# Changing a minibinder against a Swt1-like HEPN domain-containing protein

The target is a Swt1-like HEPN domain-containing protein from Actinomycetes.

Target sequence: MTFDARYSVDQSLHHLAQRLDPIIGTKLAPSLSGLPWPTVLSELDKMKGKPPKSYSAADLQSQLRMITERLGKLGFPFDDYTRVVTTLGNELRIVRNRWAHHDDLTTLDAWRANDFAVRLLEHFGDDQGAADARKLRDEAFDALVEAKVVAEHVAPTPPQQHTEAPEPDAEAEPDSDVVRPDPAVLKRSDSASTPTIGSGRSEFEPWTVVVVGDVDVLDALPKKVAKEQVRAVATEIAEFEGPIHINRLAQLTAASFGVRRLWPAREKKLIYQIKQTGLVIDGEKCVWPTDLDPATWAEFRPNDSTVDRPFTEISPAEVANAMRLLRADNPKISDADLDAATLRTFGRKRKTKQFTAHLDHARKLV

Starting binder: MSRRRSSSDDDDLDEAIRRILLIQLETVEMQLEAVEEQLDAIARSSDPRSQESIIARNSLRFERKKLKRKKRRIERQLEEFE

Predicted starting complex, target first:
């Protein structure tokens, strides 16, 4: 069968378009909170007074514009100091234009187009996308060899392998088109006992237990139906309260099945089920929701109650985040005053030996 | 002829991103106000402690928490633009 260079380029451009959309979305997600990335191009045109234009995330020309564009203070979020993305992106624009204008494409043109796609996907760390593009490049290379064009040296593909996996899961956040009046009655501050530290901080909100079954579900563990129900409840609670200490999570989970007093044997079974939920559990036995990264989470949740979560069960990372804000506000604060202010932030007035050890641990993370 | 974007084009793109973030922030704030009104409506209902009301309240509290996280993320992104 004769090699078809135009078909090879078409397949390469189609493949590249499928791979670049999620890459662009992932790279821009920190700047856009999951907003569709083609909106950036529309807003740019609008700011310049250009007519409205609809951009598709699946459109290669829009993708190639996006990855070669300087994004103001963000710089070139798709590139580094070598300018590889800009160079390859511009070459692929030329390839796409030649393809769209029905220019005659040679076997060498097909090899080059595929090589540009391989190198671009390798640069982004898309191992599977690059592997698939290499198959197309290898077919073009074999055709060059068969046509005896290879009597001269054919430049080998650079041996660069990037093993970086693409980040999974863009954060899916629902948008609402519904505009509601601002009911002043909804905006209230809680009691005077609520600590106020730093603007924009969310207070700790304890989960309200919903009874969804009885103890028979817990006693049926590890049967399939029982473990599915238990894991779903534990996951829902952790997604709400996380980071949450695994002991507290086990107690709230048991309460969801009507068990108010959790004995050690049943607690052990529940902890095992929690470990099988797939949620991150850190070295401090805190269970993390899927939308927070333990390594980068910089928030803390003030709380004016001592009955919801014991201070020693508040993640040291959360305690440390509070300490960082308190030190930023008063850089010369003594360790003793820092400890007292930290305890007050989490609703505690007295420093115990256990609290001292927990505070010392959190302070080392600062 | 190949056209190179000027430094004013870079500033325009930066401003486009900032405007999108501001629109998103306003939308989230309106959504939060709507969720708070629905929570207050449950609190004023005839049986706010029924299991049905607790389930509805938990769903709304979950939505409020997600919206507050989205608001904080947008606010941090806006701080990068001063």
């Amino acid at each position: 069968m004769t090699f078809d260079a135009r078909y090879s380029v078409d397949q390469s451009l189609h493949h590249l378009a499928q791979r670049l959309d999620p890459i662009i979305g992932t790279k821009l997600a920190p700047s856009l909170s999951g907003l569709p990335w083609p909106t950036v191009l529309s807003e740019l045109d609008k700011m310049k007074g250009k007519p409205p234009k609809s951009y598709s995330a699946a459109d290669l020309q829009s993708q190639l514009r996006m990855i070669t564009e300087r994004l103001g203070k963000l710089g070139f979020p798709f590139d580094d100091y070598t300018r590889v993305v800009t160079t390859l992106g511009n070459e692929l624009r030329i390839v796409r234009n030649r393809w769209a204008h029905h220019d005659d494409l040679t076997t060498l043109d097909a090899w080059r187009a595929n090589d540009f796609a391989v190198r671009l996907l390798e640069h982004f760390g898309d191992d599977q996308g690059a592997a698939d593009a290499r198959k197309l490049r290898d077919e073009a290379f074999d055709a060059l060899v068969e046509a005896k064009v290879v009597a001269e040296h054919v430049a080998p593909t650079p041996p660069q392998q990037h093993t970086e996996a693409p980040e999974p899961d863009a954060e899916a956040e629902p948008d609402s088109d519904v505009v509601r009046p601002d009911p002043a009655v909804l905006k209230r501050s809680d009691s005077a006992s609520t600590p106020t530290i730093g603007s924009g901080r969310s207070e700790f909100e304890p989960w309200t237990v919903v009874v969804v079954g009885d103890v028979d579900v817990l006693d049926a563990l590890p049967k399939k139906v029982a473990k599915e129900q238990v894991r779903a409840v534990a996951t829902e609670i952790a997604e709400f309260e996380g980071p949450i200490h695994i002991n507290r999570l086990a107690q709230l989970t048991a309460a969801s099945f009507g068990v108010r007093r959790l004995w050690p044997a049943r607690e052990k079974k529940l902890i095992y089920q929690i470990k099988q939920t797939g949620l991150v559990i850190d070295g401090e036995k805190c269970v993390w929701p899927t939308d927070l990264d333990p390594a980068t989470w910089a928030e803390f949740r003030p709380n004016d109650s001592t009955v919801d979560r014991p201070f020693t069960e508040i993640s040291p990372a959360e305690v440390a985040n509070a300490m960082r804000l308190l030190r930023a506000d008063n850089p010369k604060i003594s360790d003793a005053d820092l400890d007292a202010a930290t305890l007050r932030t989490f609703g505690r007035k007295r420093k115990t030996k256990q609290f001292t050890a927990h505070l010392d641990h959190a302070r080392k993370l600062v | 002829m190949s056209r190179r974007r000027s430094s004013s084009d870079d500033d325009d793109l930066d401003e486009a991103i900032r405007r999108i973030l501001l629109i998103q922030l306003e939308t989230v704030e309106m959504q939060l106000e709507a969720v708070e009104e629905q929570l207050d409506a449950i609190a004023r209902s005839s049986d706010p402690r029924s299991q049905e009301s607790i389930i509805a309240r938990n769903s709304l509290r979950f939505e409020r928490k997600k919206l507050k996280r989205k608001k904080r993320r947008i606010e941090r992104q806006l701080e990068e633009f001063e």

All structures and binding outcomes described here are computed predictions, not measurements.

## I54L

Q: Could you check whether I54L gives the target a stronger partner than the starting binder?

A: Yes, a stronger partner is predicted. On the binder's second helix, I54 rests against target T208, whereas leucine meets target V210. Its different branching may suit this nonpolar neighbor, although the whole pose also shifts. This design becomes the running best.

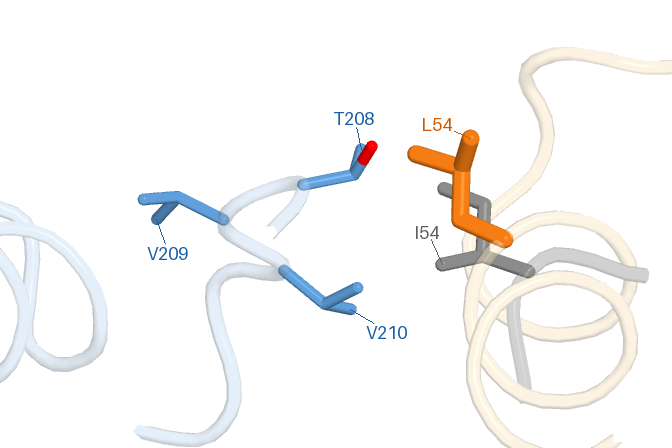
I54L beside target T208, V209 and V210, with the old side chain gray, the new one orange and target residues blue. Here and below, any dashes link polar atoms that lie close in one sampled model; some don't hold up in repeat predictions, and the text doesn't count them.

## R5K/F81M

Q: What is your best estimate of whether R5K/F81M strengthens, weakens or preserves binding?

A: It roughly preserves predicted binding. Binder loop position 5 has no lasting contact with either side chain. In the second helix, F81 makes a backbone hydrogen bond to target K73, which M81 lacks. The pose shifts and binder D10 loses its salt bridge to target R70, apparently at little cost. Neither change is kept.

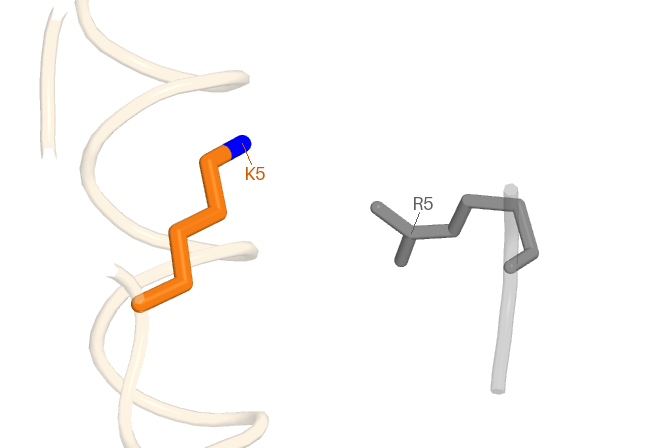
R5K, with the old binder laid onto the new pose and no target residue near enough to draw.

## I17M/R64E

Q: Would I17M/R64E strengthen how the binder grips the target?

A: No, the modelled grip weakens. In the running best, first-helix I17 grazes target S31, L71 and L74, while second-helix R64 forms a salt bridge with target E205. Glutamate could repel E205, but the new design cannot be placed reliably, and methionine may share the blame. Both changes are dropped.

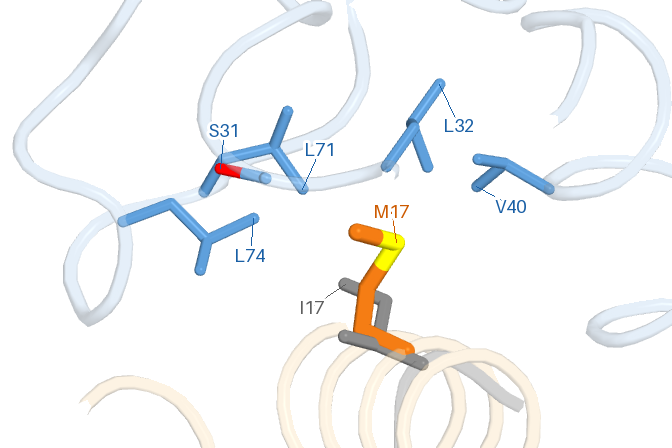
I17M among target S31, L32, V40, L71 and L74.

## R3N/R19Q

Q: What impact does R3N/R19Q have on binding strength?

A: Predicted strength is essentially unaffected. Binder loop position 3 makes no stable contact before or after. First-helix R19 pairs with target E43 but also lies near the positive target K46, so removing its charge may trade away both an attraction and a repulsion. Q19 brushes target L144 and K148 in a different pose, which complicates the comparison. The running best stays.

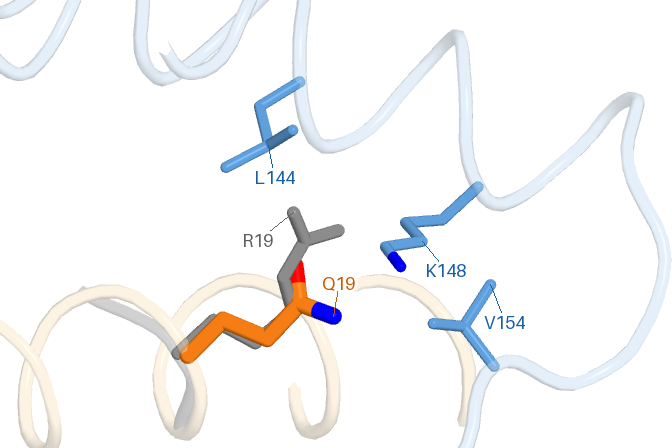
R19Q near target L144, K148 and V154, with the old binder laid onto the new pose.

## R61T/E82R

Q: Does R61T/E82R make this a better binder?

A: No, it is predicted to be worse. Second-helix R61 hydrogen-bonds to target T208 and the backbone of P206, and lies against target F240. The binder's terminal E82 only skims target K73. Threonine is probably too short to replace arginine's contacts, though no dependable pose emerges and the two effects cannot be separated. Neither change carries forward.

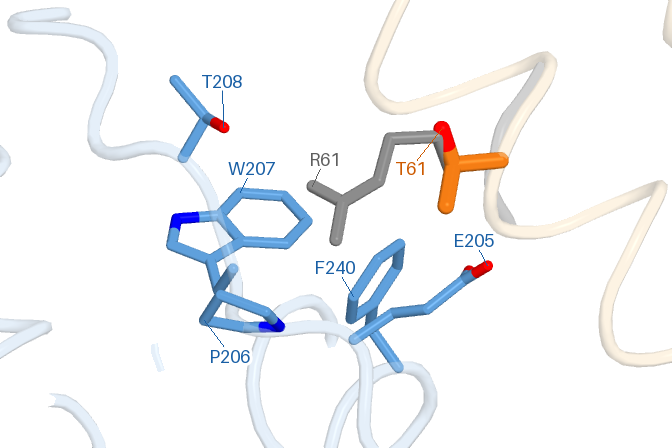
R61T beside target E205, P206, W207, T208 and F240.

## R61D/R76K

Q: Could you check whether R61D/R76K gives the target a stronger partner than the running best?

A: No, a far weaker one is predicted, with no reliable placement. Aspartate lacks the reach of binder R61 and would bring a negative charge near target E205. That seems a likelier cause than the conservative change at second-helix R76, which has only glancing contact with target E299. Both are discarded.

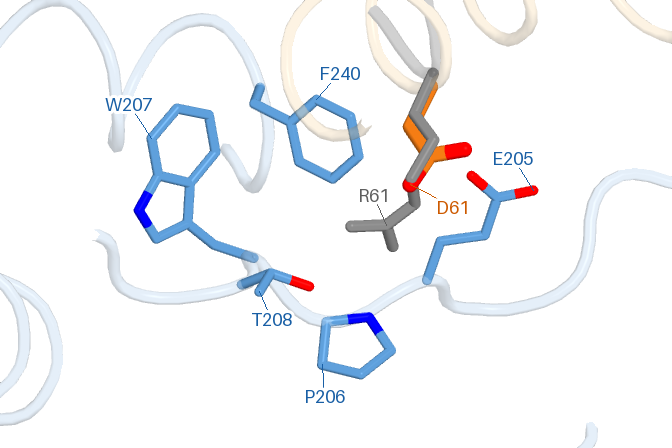
R61D near target E205, P206, T208 and F240, with the variant laid onto the earlier pose.

## I20L/R61N

Q: By your estimate, does I20L/R61N strengthen, weaken or preserve binding?

A: It weakens binding greatly, by this computed estimate. First-helix I20 nestles against target L35, T39, V40 and E43, and where the new design sits is uncertain. Three different replacements of binder R61 now accompany losses, suggesting that its long, positive side chain matters, although each comes with another change. The running best is unchanged.

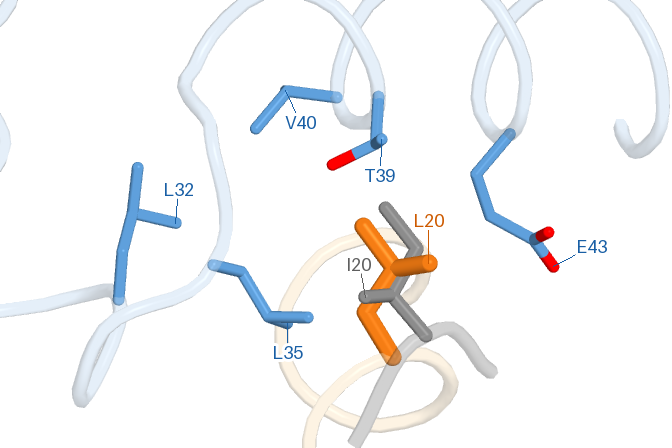
I20L among target L32, L35, T39, V40 and E43.

## K65Y

Q: Would K65Y strengthen the binder's grip?

A: No, the predicted grip is much weaker. Second-helix K65 lies against target F240, close to the like-charged target R301. Tyrosine would remove that repulsion, but its broad, rigid ring may not fit. There is no trustworthy pose to confirm this, and the change is dropped.

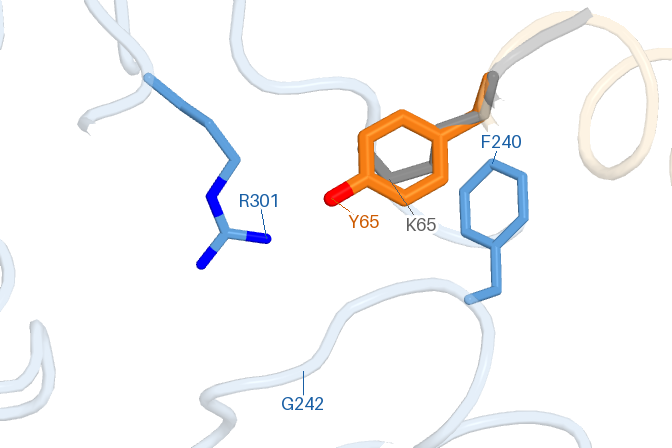
K65Y near target F240, G242 and R301, with the variant laid onto the earlier pose.

## I20L/F62L

Q: How does I20L/F62L affect binding strength?

A: Predicted strength increases greatly. Binder L20 keeps isoleucine's contacts with target L35, T39, V40 and E43, and second-helix L62 keeps phenylalanine's with target E239 and F240. The pose shifts, bringing binder I17 against target V40 and binder R19 against target E43, while binder R57 and F81 lose hydrogen bonds.

The leucines may let the helices settle more snugly, but neither can be credited alone. Leucine's presence at 20 here also points to R61N as the trouble in I20L/R61N. This design becomes the running best.

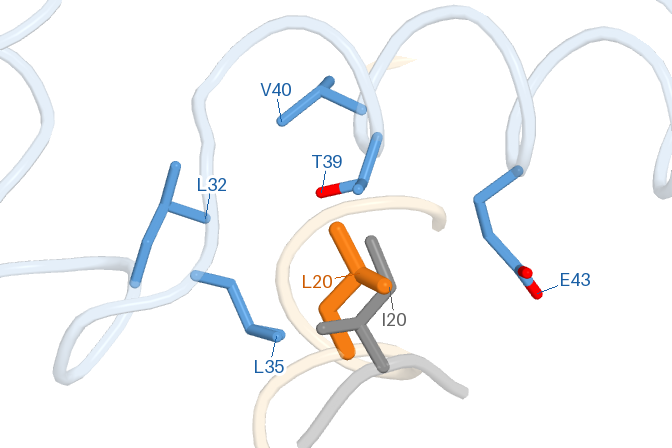
I20L with target L32, L35, T39, V40 and E43.

## D12E/S46P

Q: Does D12E/S46P make this a better binder?

A: No, it is predicted to be about the same. First-helix D12 touches target L44 and K48, and the longer glutamate forms a salt bridge with K48. As the pose shifts, binder K66 loses its bridge to target D291, perhaps cancelling the gain. Binder loop position 46 has no consistent partner either way. Neither change is kept.

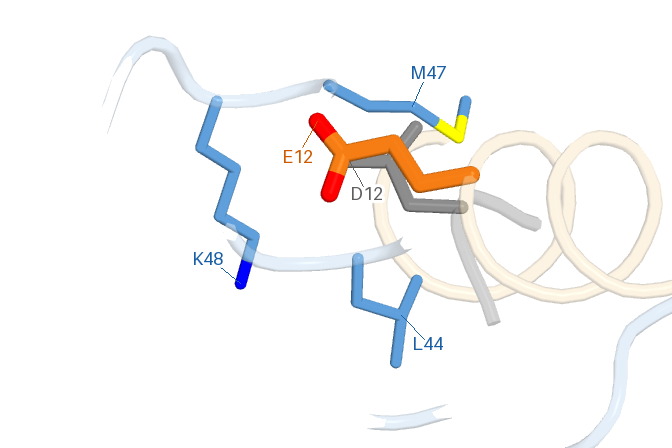
D12E beside target L44, M47 and K48.

## R4Y/K65V

Q: Could you check whether R4Y/K65V gives the target a stronger partner than the running best?

A: Yes, the modelled partner is stronger. Binder loop position 4 remains without a steady contact. Binder V65 gives up the salt bridge that lysine makes to target E205 in the running best, but still touches target F240. Binder R69 gains a hydrogen bond to the backbone of target G242, despite approaching the positive target R301. Compact valine may fit where tyrosine does not, though its effect is not isolated from R4Y. Both changes join the running best.

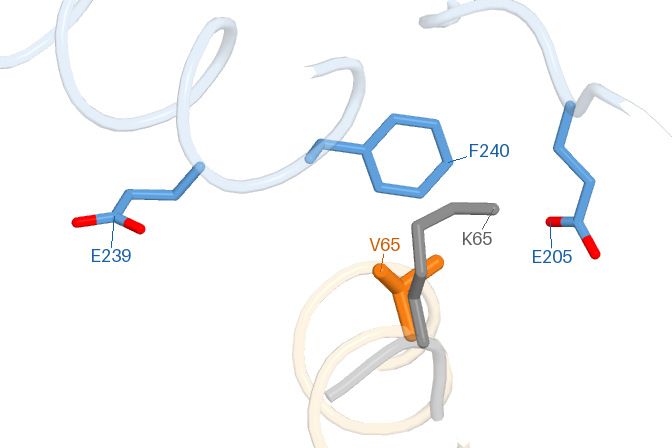
K65V beside target E205, E239 and F240.

## D10Y/Q51F

Q: Would you estimate that D10Y/Q51F strengthens, weakens or preserves binding?

A: It is expected to preserve it. In the first helix, Y10 still touches target R70 but loses both aspartate's salt bridge to it and the repulsion from target E69. In the second, F51 exchanges a hydrogen bond to the backbone of target V211 for packing against V210. These trades may balance, and the running best stays.

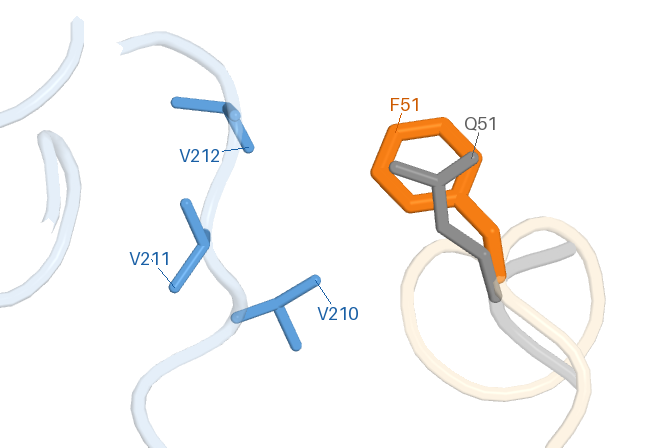
Q51F beside target V210, V211 and V212.

## L54M/K71A

Q: Would L54M/K71A tighten the binder's grip?

A: No, predicted binding stays roughly where it is. Binder M54 rests on target V210 just as leucine does, suggesting that either nonpolar side chain serves. Second-helix position 71 has no persistent target contact as lysine or alanine. Neither change carries forward.

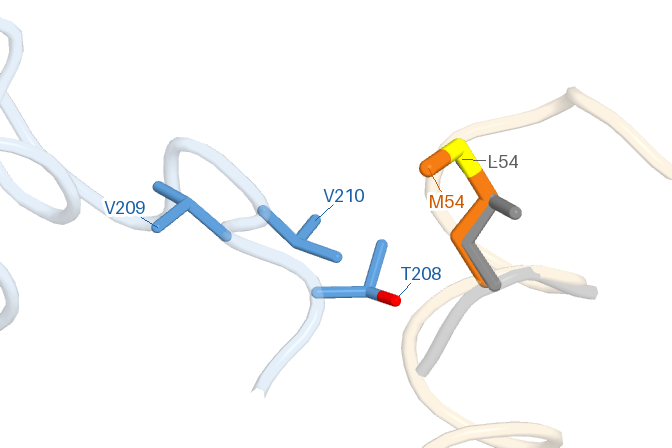
L54M beside target T208, V209 and V210.

## Q24D/R72Q

Q: What is the impact of Q24D/R72Q on binding strength?

A: Computed strength is about the same. First-helix D24 stays against target L35 but loses glutamine's hydrogen bond to the backbone of target S33. Second-helix Q72 touches target E299 without arginine's salt bridge. New contacts elsewhere, including a backbone hydrogen bond from binder E80 to target K73, may compensate. The changes are not kept.

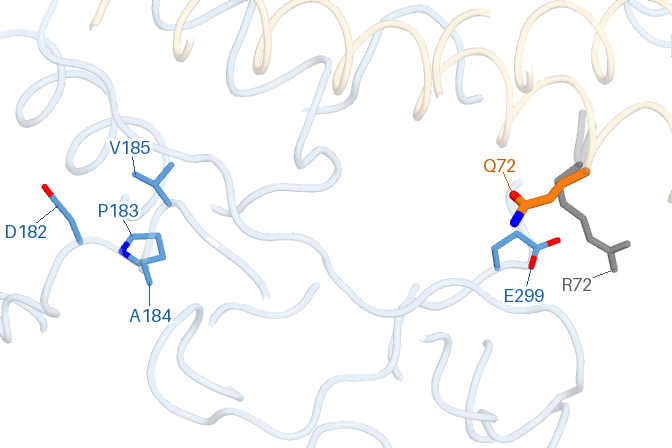
R72Q with target D182, P183, A184, V185 and E299.

## What the predictions favor

The best design overall is R4Y/I20L/I54L/F62L/K65V, predicted to bind far better than the start, with a confidently modelled interface.

Final binder: MSRYRSSSDDDDLDEAIRRLLLIQLETVEMQLEAVEEQLDAIARSSDPRSQESLIARNSLRLERVKLKRKKRRIERQLEEFE

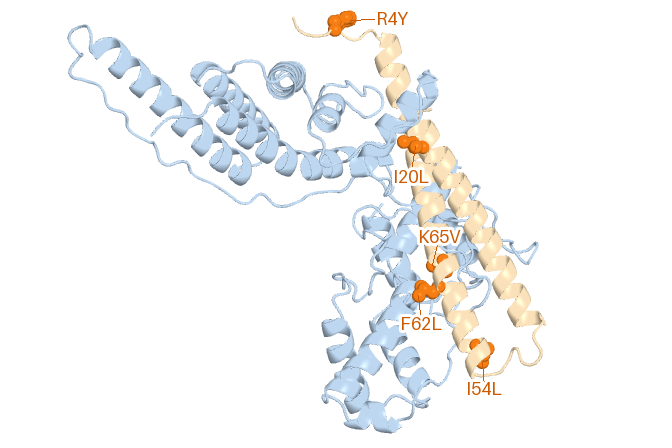
The final complex, with the target pale blue, the binder pale orange and side chains that differ from the start as orange spheres.

On the binder's first helix, the predictions favor a nonpolar face of L13, A16, I17 and L20 against the target patch around L35, V40 and L44. On the second, they favor leucine or methionine at 54 against target V210, and modest aliphatic side chains, L62 and V65, against target F240. The support for L20, L62 and V65 comes only from paired changes.

Long, positive side chains complete the modelled interface. Binder R61 appears central, reaching target E205, P206, T208 and F240, while binder R64, K66 and R69 pair with acidic target residues among E205, E239 and D291.

The predictions argue against short polar or acidic residues at binder position 61, tyrosine at 65, and the I17M/R64E combination. They give little reason to pursue an extra peripheral salt bridge, since such contacts come and go with little change in expected binding.